The target is the ArnR1-like winged helix-turn-helix domain-containing protein from an unclassified Methanothrix.

Target sequence: MVSNRYTKKIYVHILDACSNGAGKTQIVYECNLNFRAFESHMDNLIRAGLIRVETVDCRSHYFTTDKGREVLSRLNALIEMLSL

Starting minibinder: DEARLSDEQQAAADNFLLYFLLGIEEQLERLGGSIDPEAIRRVYLRTAEEIVEDPDGFLAKRASFSDEEIEEIGREAVRRIAEQQ

In silico complex, binder last:
Amino acid sequence: MVSNRYTKKIYVHILDACSNGAGKTQIVYECNLNFRAFESHMDNLIRAGLIRVETVDCRSHYFTTDKGREVLSRLNALIEMLSL
Amino acid sequence: DEARLSDEQQAAADNFLLYFLLGIEEQLERLGGSIDPEAIRRVYLRTAEEIVEDPDGFLAKRASFSDEEIEEIGREAVRRIAEQQ
Repeated sequence: MVSNRYTKKIYVHILDACSNGAGKTQIVYECNLNFRAFESHMDNLIRAGLIRVETVDCRSHYFTTDKGREVLSRLNALIEMLSL
Repeated sequence: DEARLSDEQQAAADNFLLYFLLGIEEQLERLGGSIDPEAIRRVYLRTAEEIVEDPDGFLAKRASFSDEEIEEIGREAVRRIAEQQ
């Protein structure tokens, strides 16, 4: 069987964690990421328009966009269908 | 997994598997047909294994995936699913 890491769907966890806004430390802790992985995943999600960033006082807050919430809903339905 | 991938390889693999799922969902909408969820699951997990087995070969093709590339990933996944039939 393939590793549970690939079945964890990290992108679902990140989109969920950022639904009401989340800072870097919160995302890293909740999604069990290291800082290199955090940067790479967030860059991908931001470029795809699924997460937006707001920086206040040199602190970044990440928010799942309307498009991101739509993707999250579709992914959850698909994950349930596939028993992932 | 036994953490054989670098952090950058892992992020790229996670990104590809995200686009794999989105591509499949898009193809299911367009085709309207019934597809065995277990067949989709097997192809998804097999793809994840292929990435782990040869990450440099797989990631040499990595780039930001366009909507066109997401569609192609979905079409290829559907072809592989049909091969299990």

All structures and changes in binding described here are computed predictions, with no measurement to confirm them.

The first mutant combines Asp7Thr, Leu18Lys and Tyr44Phe, and is predicted to be highly damaging. In the starting binder, Asp7 hydrogen-bonds to target Asn34, Leu18 lies against target Tyr11 and Leu75, and Tyr44 hydrogen-bonds to the backbone of target Tyr6. The mutant cannot be placed reliably. A charge on that hydrophobic patch is a likely cause, though the lost Tyr44 hydroxyl could also matter.

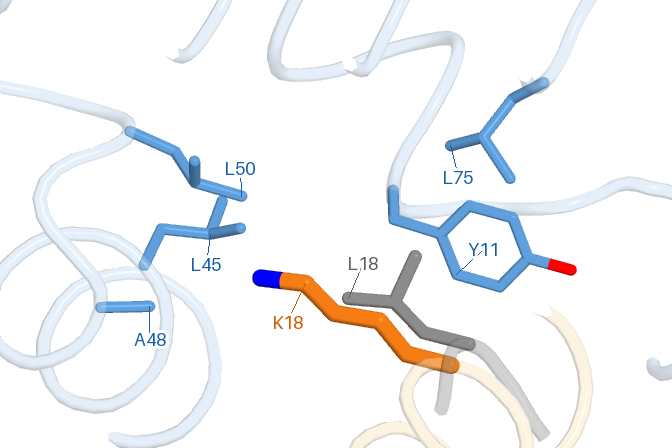
Leu18Lys laid onto the earlier pose near target Tyr11, Leu45, Ala48, Leu50 and Leu75, with the old side chain gray, the new one orange and target residues blue. Here and below, any dashes link polar atoms that lie close in one sampled model; a bond that most other predictions lack is treated as absent in the text.

With Asp1His, Leu5Trp and Glu25Arg, predicted affinity decreases sharply. Binder loop residues Asp1 and Leu5 have little contact to lose, but Glu25, in helix 1, forms a salt bridge with target Arg74. Arginine would turn that attraction into repulsion, which may be why no dependable complex emerges, although the bulky tryptophan is also a suspect.

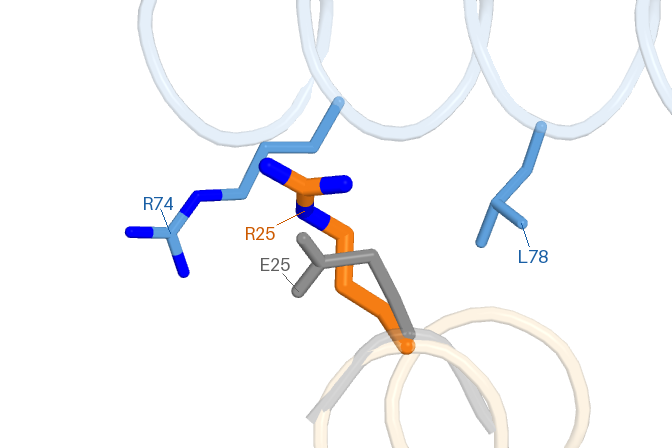
Glu25Arg beside target Arg74 and Leu78.

The mutant carrying Asp1Asn, Asn15Ala and Ala48Leu comes out far ahead in the prediction. In binder helix 2, Leu48 keeps alanine's contact with target Tyr6 and offers the ring more hydrophobic surface. Ala15 gives up asparagine's contact with target Asn44, while position 1 stays disengaged. Binder Leu5 and Gln10 also engage target Tyr6, so a better fit around this ring is plausible, though no single substitution can take the credit. This becomes the best design so far, with all three carried forward.

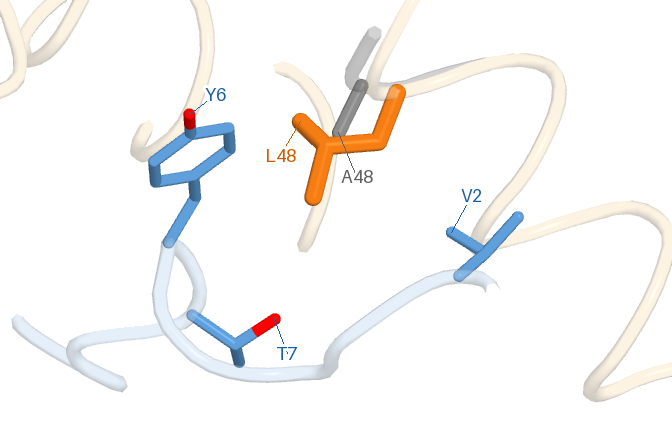
Ala48Leu with target Val2, Tyr6 and Thr7.

Glu25Arg on its own has a strongly negative predicted effect. The binder's glutamate pairs with target Arg74 and rests against Leu78, whereas the arginine version finds no convincing binding mode. This substitution is therefore enough to disrupt the modelled complex, presumably by bringing positive charges together.

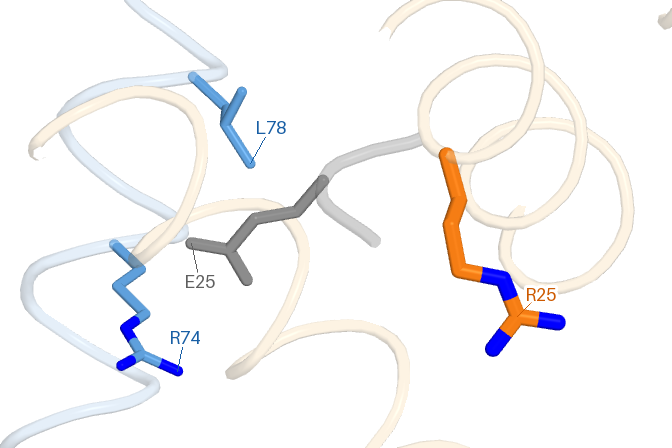
Glu25Arg laid onto the earlier pose, next to target Arg74 and Leu78.

Together, Asp14Asn, Leu18Val and Leu45Met are predicted to diminish binding. Binder Asn14 trades aspartate's hydrogen bond to target His41 for bonds to the backbone of Lys9 and Ile10. The shorter Val18 still reaches target Tyr11 but not Leu75, and Met45 leaves target Val2, Ser3 and Asn4, merely grazing Leu84. The thinner packing may explain the loss.

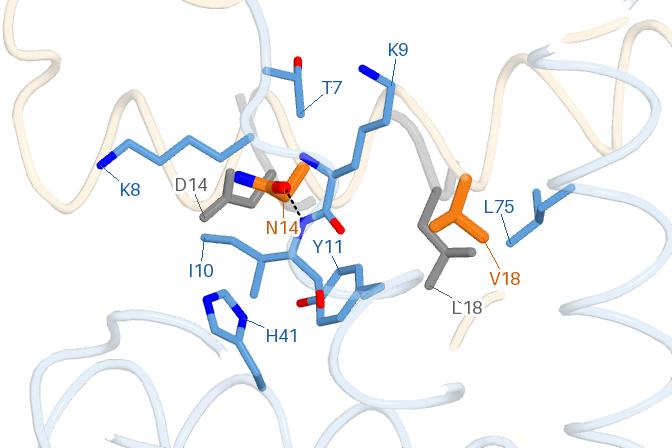
Asp14Asn and Leu18Val near target Lys9, Ile10, Tyr11, His41 and Leu75.

Combining Asp7Pro, Leu21Lys and Glu49Asn is predicted to be severely damaging. Binder Leu21 normally nestles among target Leu75, Leu78 and Ile79, a poor setting for a charged lysine. Proline could also disturb helix 1, and the binder's Glu49 contact with target Val2 is at risk. The placement becomes too uncertain to separate these effects.

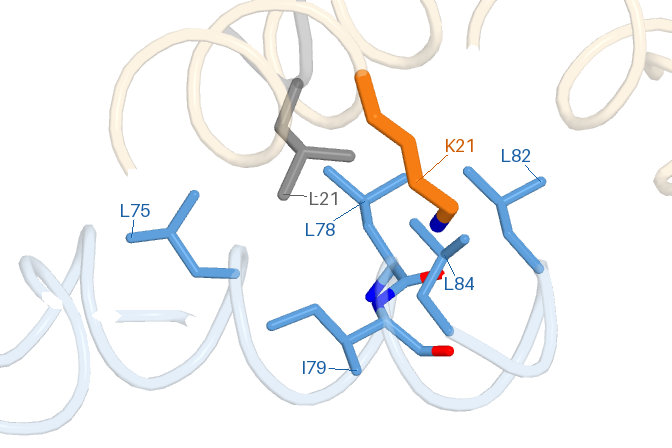
Leu21Lys laid onto the earlier pose among target Leu75, Leu78, Ile79, Leu82 and Leu84.

The Leu21Tyr, Arg41Glu and Leu48Thr mutant falls far behind in the prediction. Binder Arg41 hydrogen-bonds to the backbone of target Leu82 and Ser83, and glutamate cannot donate such bonds. Tyr21 brings a hydroxyl to a nonpolar site, and Thr48 offers target Tyr6 less surface than leucine. Any of these could explain why the model settles on no clear arrangement.

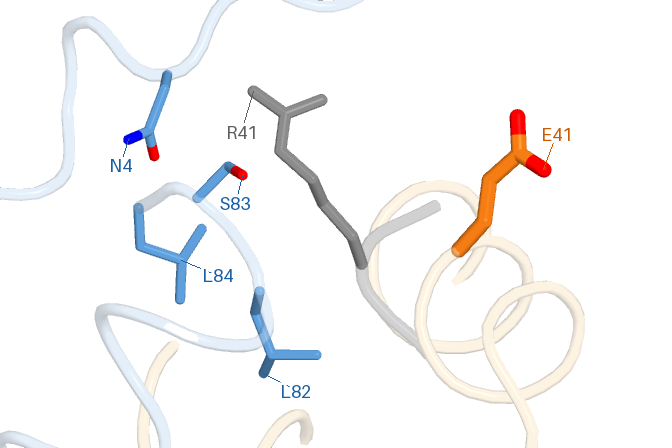
Arg41Glu laid onto the earlier pose near target Asn4, Leu82, Ser83 and Leu84.

For Leu5Met, the predicted effect is strongly negative. Methionine still lies against target Tyr6, but the binder shifts, its Leu17 losing target Thr7 and its Leu45 losing target Val2 and Asn4. Branched leucine may hold this loop in register better, although the local contact hardly explains so large a penalty.

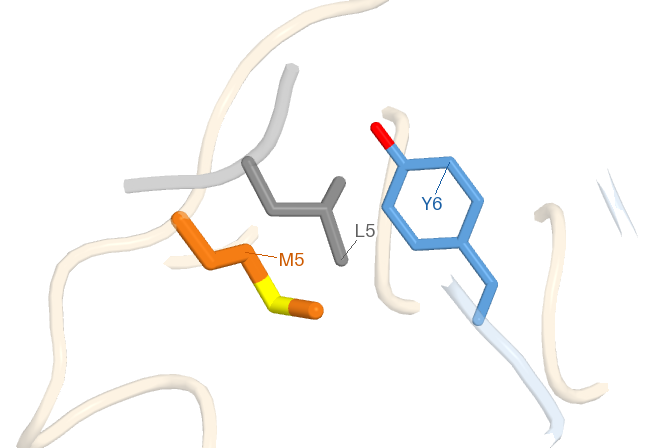
Leu5Met beside target Tyr6, with the old binder laid onto the new pose.

Introducing Ala3Pro, Leu18Phe and Asp67His is predicted to boost binding. Binder Phe18 keeps leucine's contacts with target Tyr11 and Leu75 and extends to Leu15, Leu50 and Val71, suggesting a hydrophobic pocket with room for a ring. His67, in helix 4, makes a new contact with target Ala48, while Pro3 has no lasting partner. The binder also repositions, letting its Tyr19 hydrogen-bond to target Asn44. Pocket filling is an attractive explanation, but it is not tested alone. All three substitutions pass into the new best design so far.

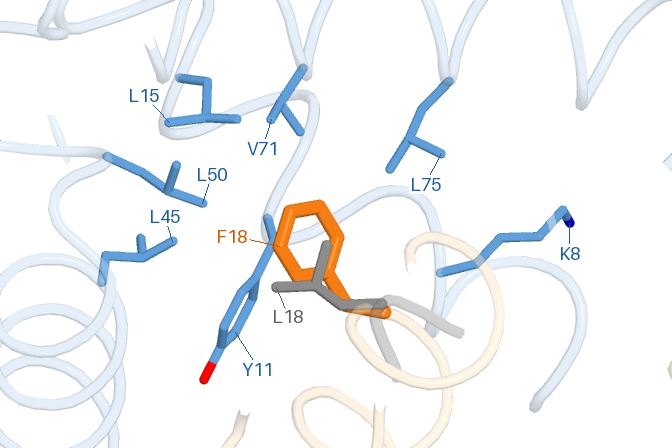
Leu18Phe among target Tyr11, Leu15, Leu45, Leu50, Val71 and Leu75.

Ala13Ile is predicted to diminish binding greatly. The binder's alanine has no regular target contact, and isoleucine only brushes target Tyr6. Meanwhile binder Phe18 exchanges target Leu15 and Val71 for Leu45, and binder Tyr19 loses its hydrogen bond to the Asn44 side chain. The β-branched residue may unsettle helix 1 for little return.

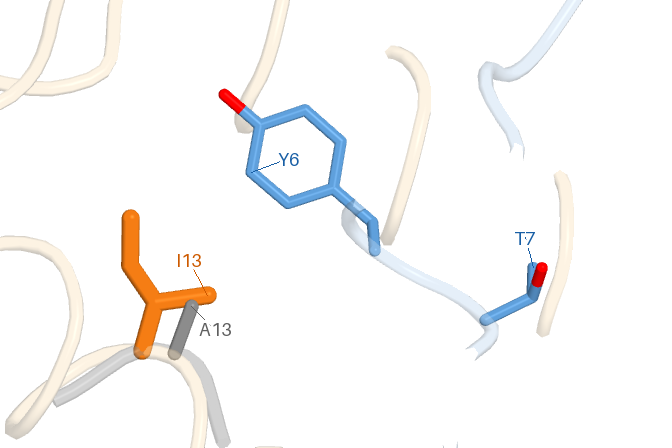
Ala13Ile near target Tyr6 and Thr7.

With Tyr19Phe, predicted affinity increases. The binder's ring stays against target Asn44 and Ala48, while the hydrogen bonds to Asn44 disappear. Neighboring Phe18 gains target Leu45 and loses Val71. Perhaps those bonds do not repay the cost of stripping water from the hydroxyl. Phe19 is retained, making this the best design so far.

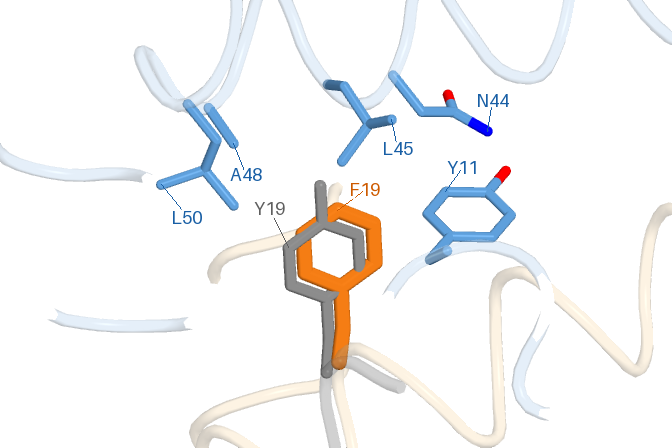
Tyr19Phe with target Tyr11, Asn44, Leu45, Ala48 and Leu50.

The combination of Glu25Gly, Leu28Phe and Ile40Tyr comes out far behind in the prediction. By now binder Glu25 lies along target Arg74, Leu75 and Leu78; glycine keeps only a faint contact with Leu78 and probably weakens the helix. Phe28 reaches target Met81, and Tyr40 preserves isoleucine's contact with target Leu82, but the rings either fail to compensate or add strain of their own.

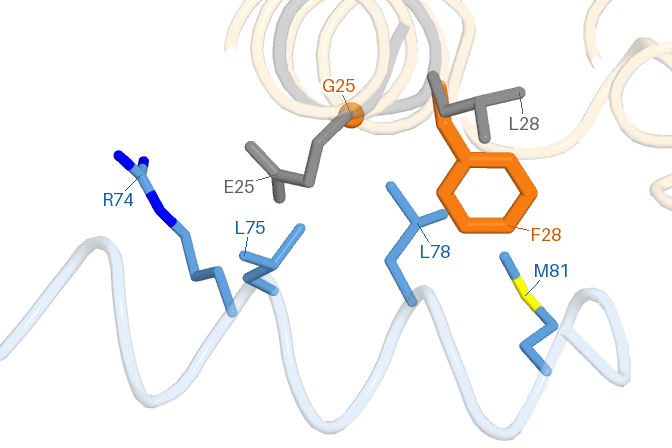
Glu25Gly and Leu28Phe near target Arg74, Leu75, Leu78 and Met81.

Predicted affinity drops steeply with Phe18Tyr, Leu21Arg and Glu29Lys. Binder Glu29 now supplies the salt bridge to target Arg74, and lysine reverses its charge. The other substitutions put a hydroxyl into the Phe18 pocket and a charge against target Leu75, Leu78 and Ile79. Each looks unfavorable, and no trustworthy complex remains to tell them apart.

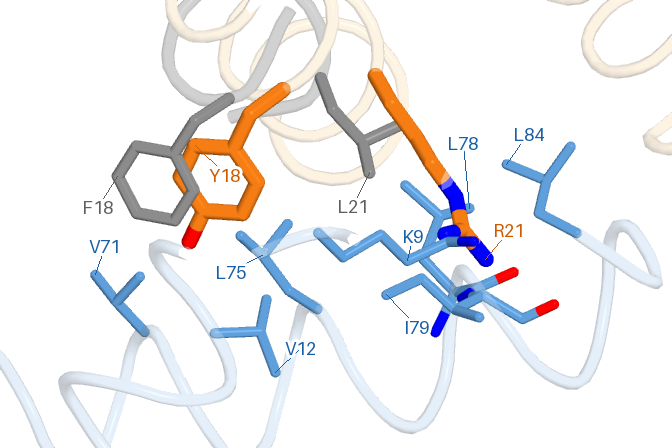
Phe18Tyr and Leu21Arg laid onto the earlier pose near target Val12, Val71, Leu75, Leu78 and Ile79.

Glu83Ala is predicted to be tolerated, leaving binding essentially unchanged. Neither residue at this position in binder helix 4 engages the target. A hydrogen bond appears between binder Glu2 and target Ser3 without evident benefit, and the substitution is not kept.

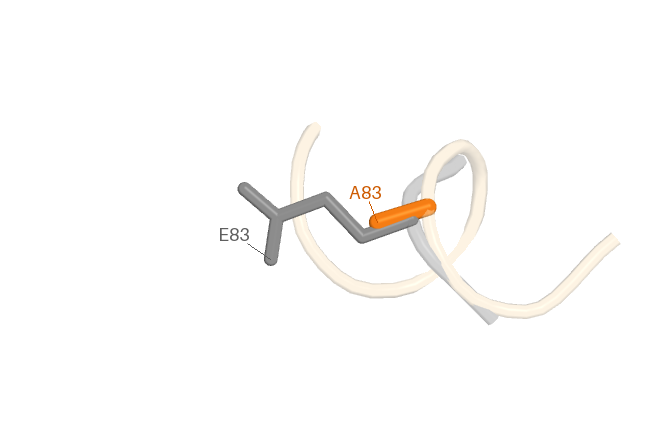
Glu83Ala, with no target residue close enough to be drawn.

The mutant with Phe18Ile, Leu45Pro and Leu48Gln has a strongly negative predicted effect, and its position on the target is unresolved. Isoleucine probably underfills the pocket occupied by binder Phe18. Proline is likely to distort helix 2 where it meets target Leu84, and glutamine puts a polar group where binder Leu48 covers target Val2, Tyr6 and Thr7.

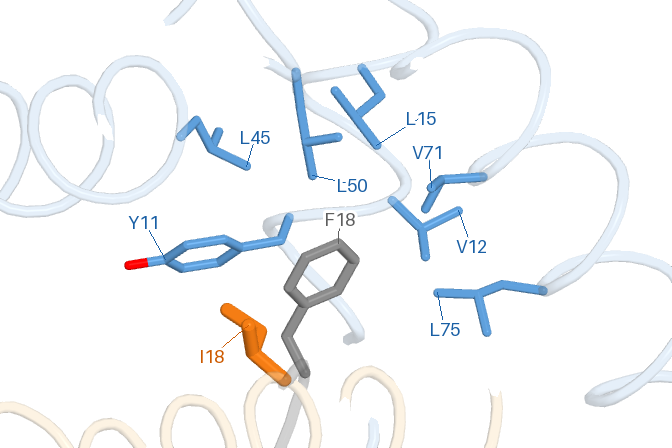
Phe18Ile laid onto the earlier pose among target Tyr11, Val12, Leu15, Leu45, Leu50, Val71 and Leu75.

Arg4Asp, Leu21Phe and Leu45Tyr together leave predicted affinity about the same. Binder Asp4 replaces a like-charge encounter with target Arg5 by a salt bridge. Phe21 keeps target Leu75, Leu78 and Ile79 and adds Leu82 and Leu84, while Tyr45 keeps target Leu84 and adds Thr7. The contacts do not explain why no gain follows, and the best design so far stands.

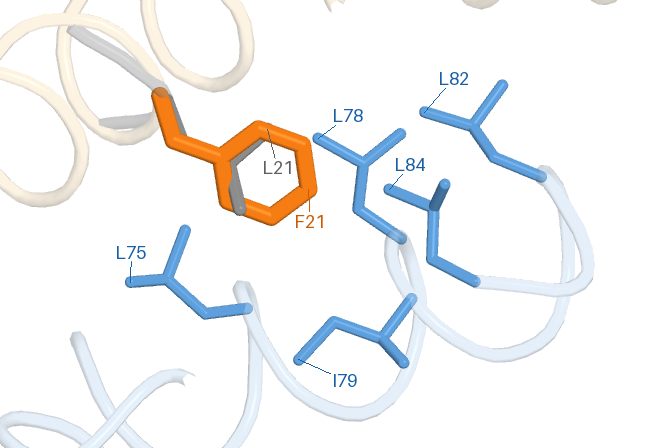
Leu21Phe among target Leu75, Leu78, Ile79, Leu82 and Leu84.

Ala15Phe is predicted to be highly damaging. Like alanine, the ring only skims target Tyr11 and Asn44. Binder Phe18 loses target Leu15 and Leu45, and binder Asp7 loses its hydrogen bond to target Asn34, despite new contacts near the target's N-terminus. The bulk may nudge helix 1 out of its seat.

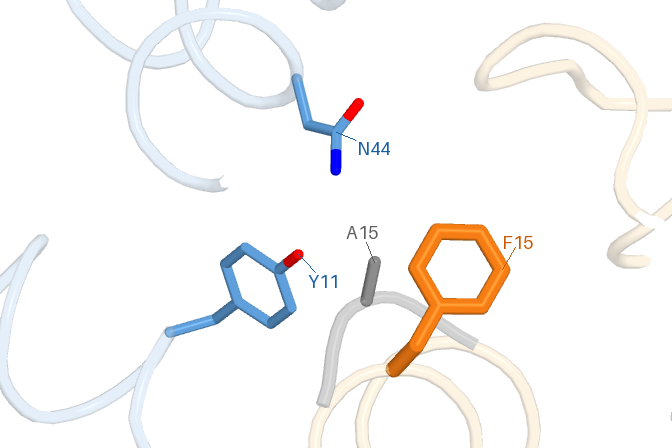
Ala15Phe beside target Tyr11 and Asn44.

The best design overall is the one reached with Tyr19Phe, which also carries Asp1Asn, Ala3Pro, Asn15Ala, Leu18Phe, Ala48Leu and Asp67His. It comes out far ahead of the starting binder in the prediction, with a confidently modelled interface.

Final sequence: NEPRLSDEQQAAADAFLFFFLLGIEEQLERLGGSIDPEAIRRVYLRTLEEIVEDPDGFLAKRASFSHEEIEEIGREAVRRIAEQQ

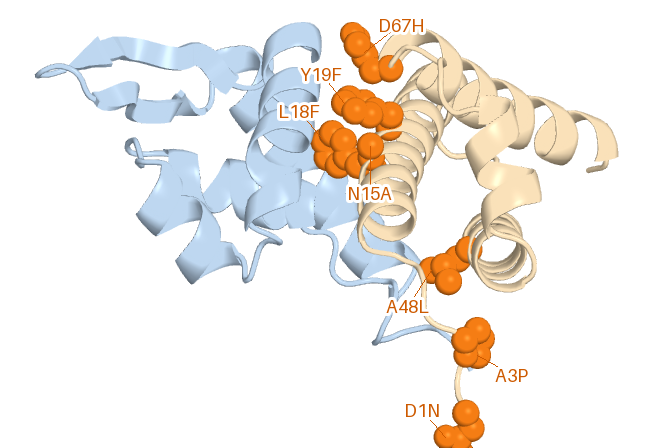
The final complex, with the target pale blue, the binder pale orange and side chains that differ from the start as orange spheres.

The predictions favor a hydrophobic face on binder helix 1. Phenylalanine at position 18 suits the pocket formed by target Tyr11, Val12, Leu15, Leu45, Leu50 and Leu75, and phenylalanine is preferred to tyrosine at 19, against target Asn44 and Ala48. Position 21 appears to need a nonpolar residue, leucine or possibly phenylalanine, against target Leu75, Leu78 and Ile79. Around target Tyr6, the favored design has leucines at binder positions 5 and 48. Polar support comes from glutamates at 25 and 29 beside target Arg74, and from binder Arg41 bonding to the backbone of target Leu82.

The clearest predicted liabilities, each tested alone, are arginine at binder position 25, methionine at 5, and bulky replacements for the alanines at 13 and 15. The combined mutants also argue, less directly, against charged or hydroxyl-bearing side chains at 18 and 21, charge reversals at 29 and 41, polar residues at 48, and proline or glycine in the contacting helices.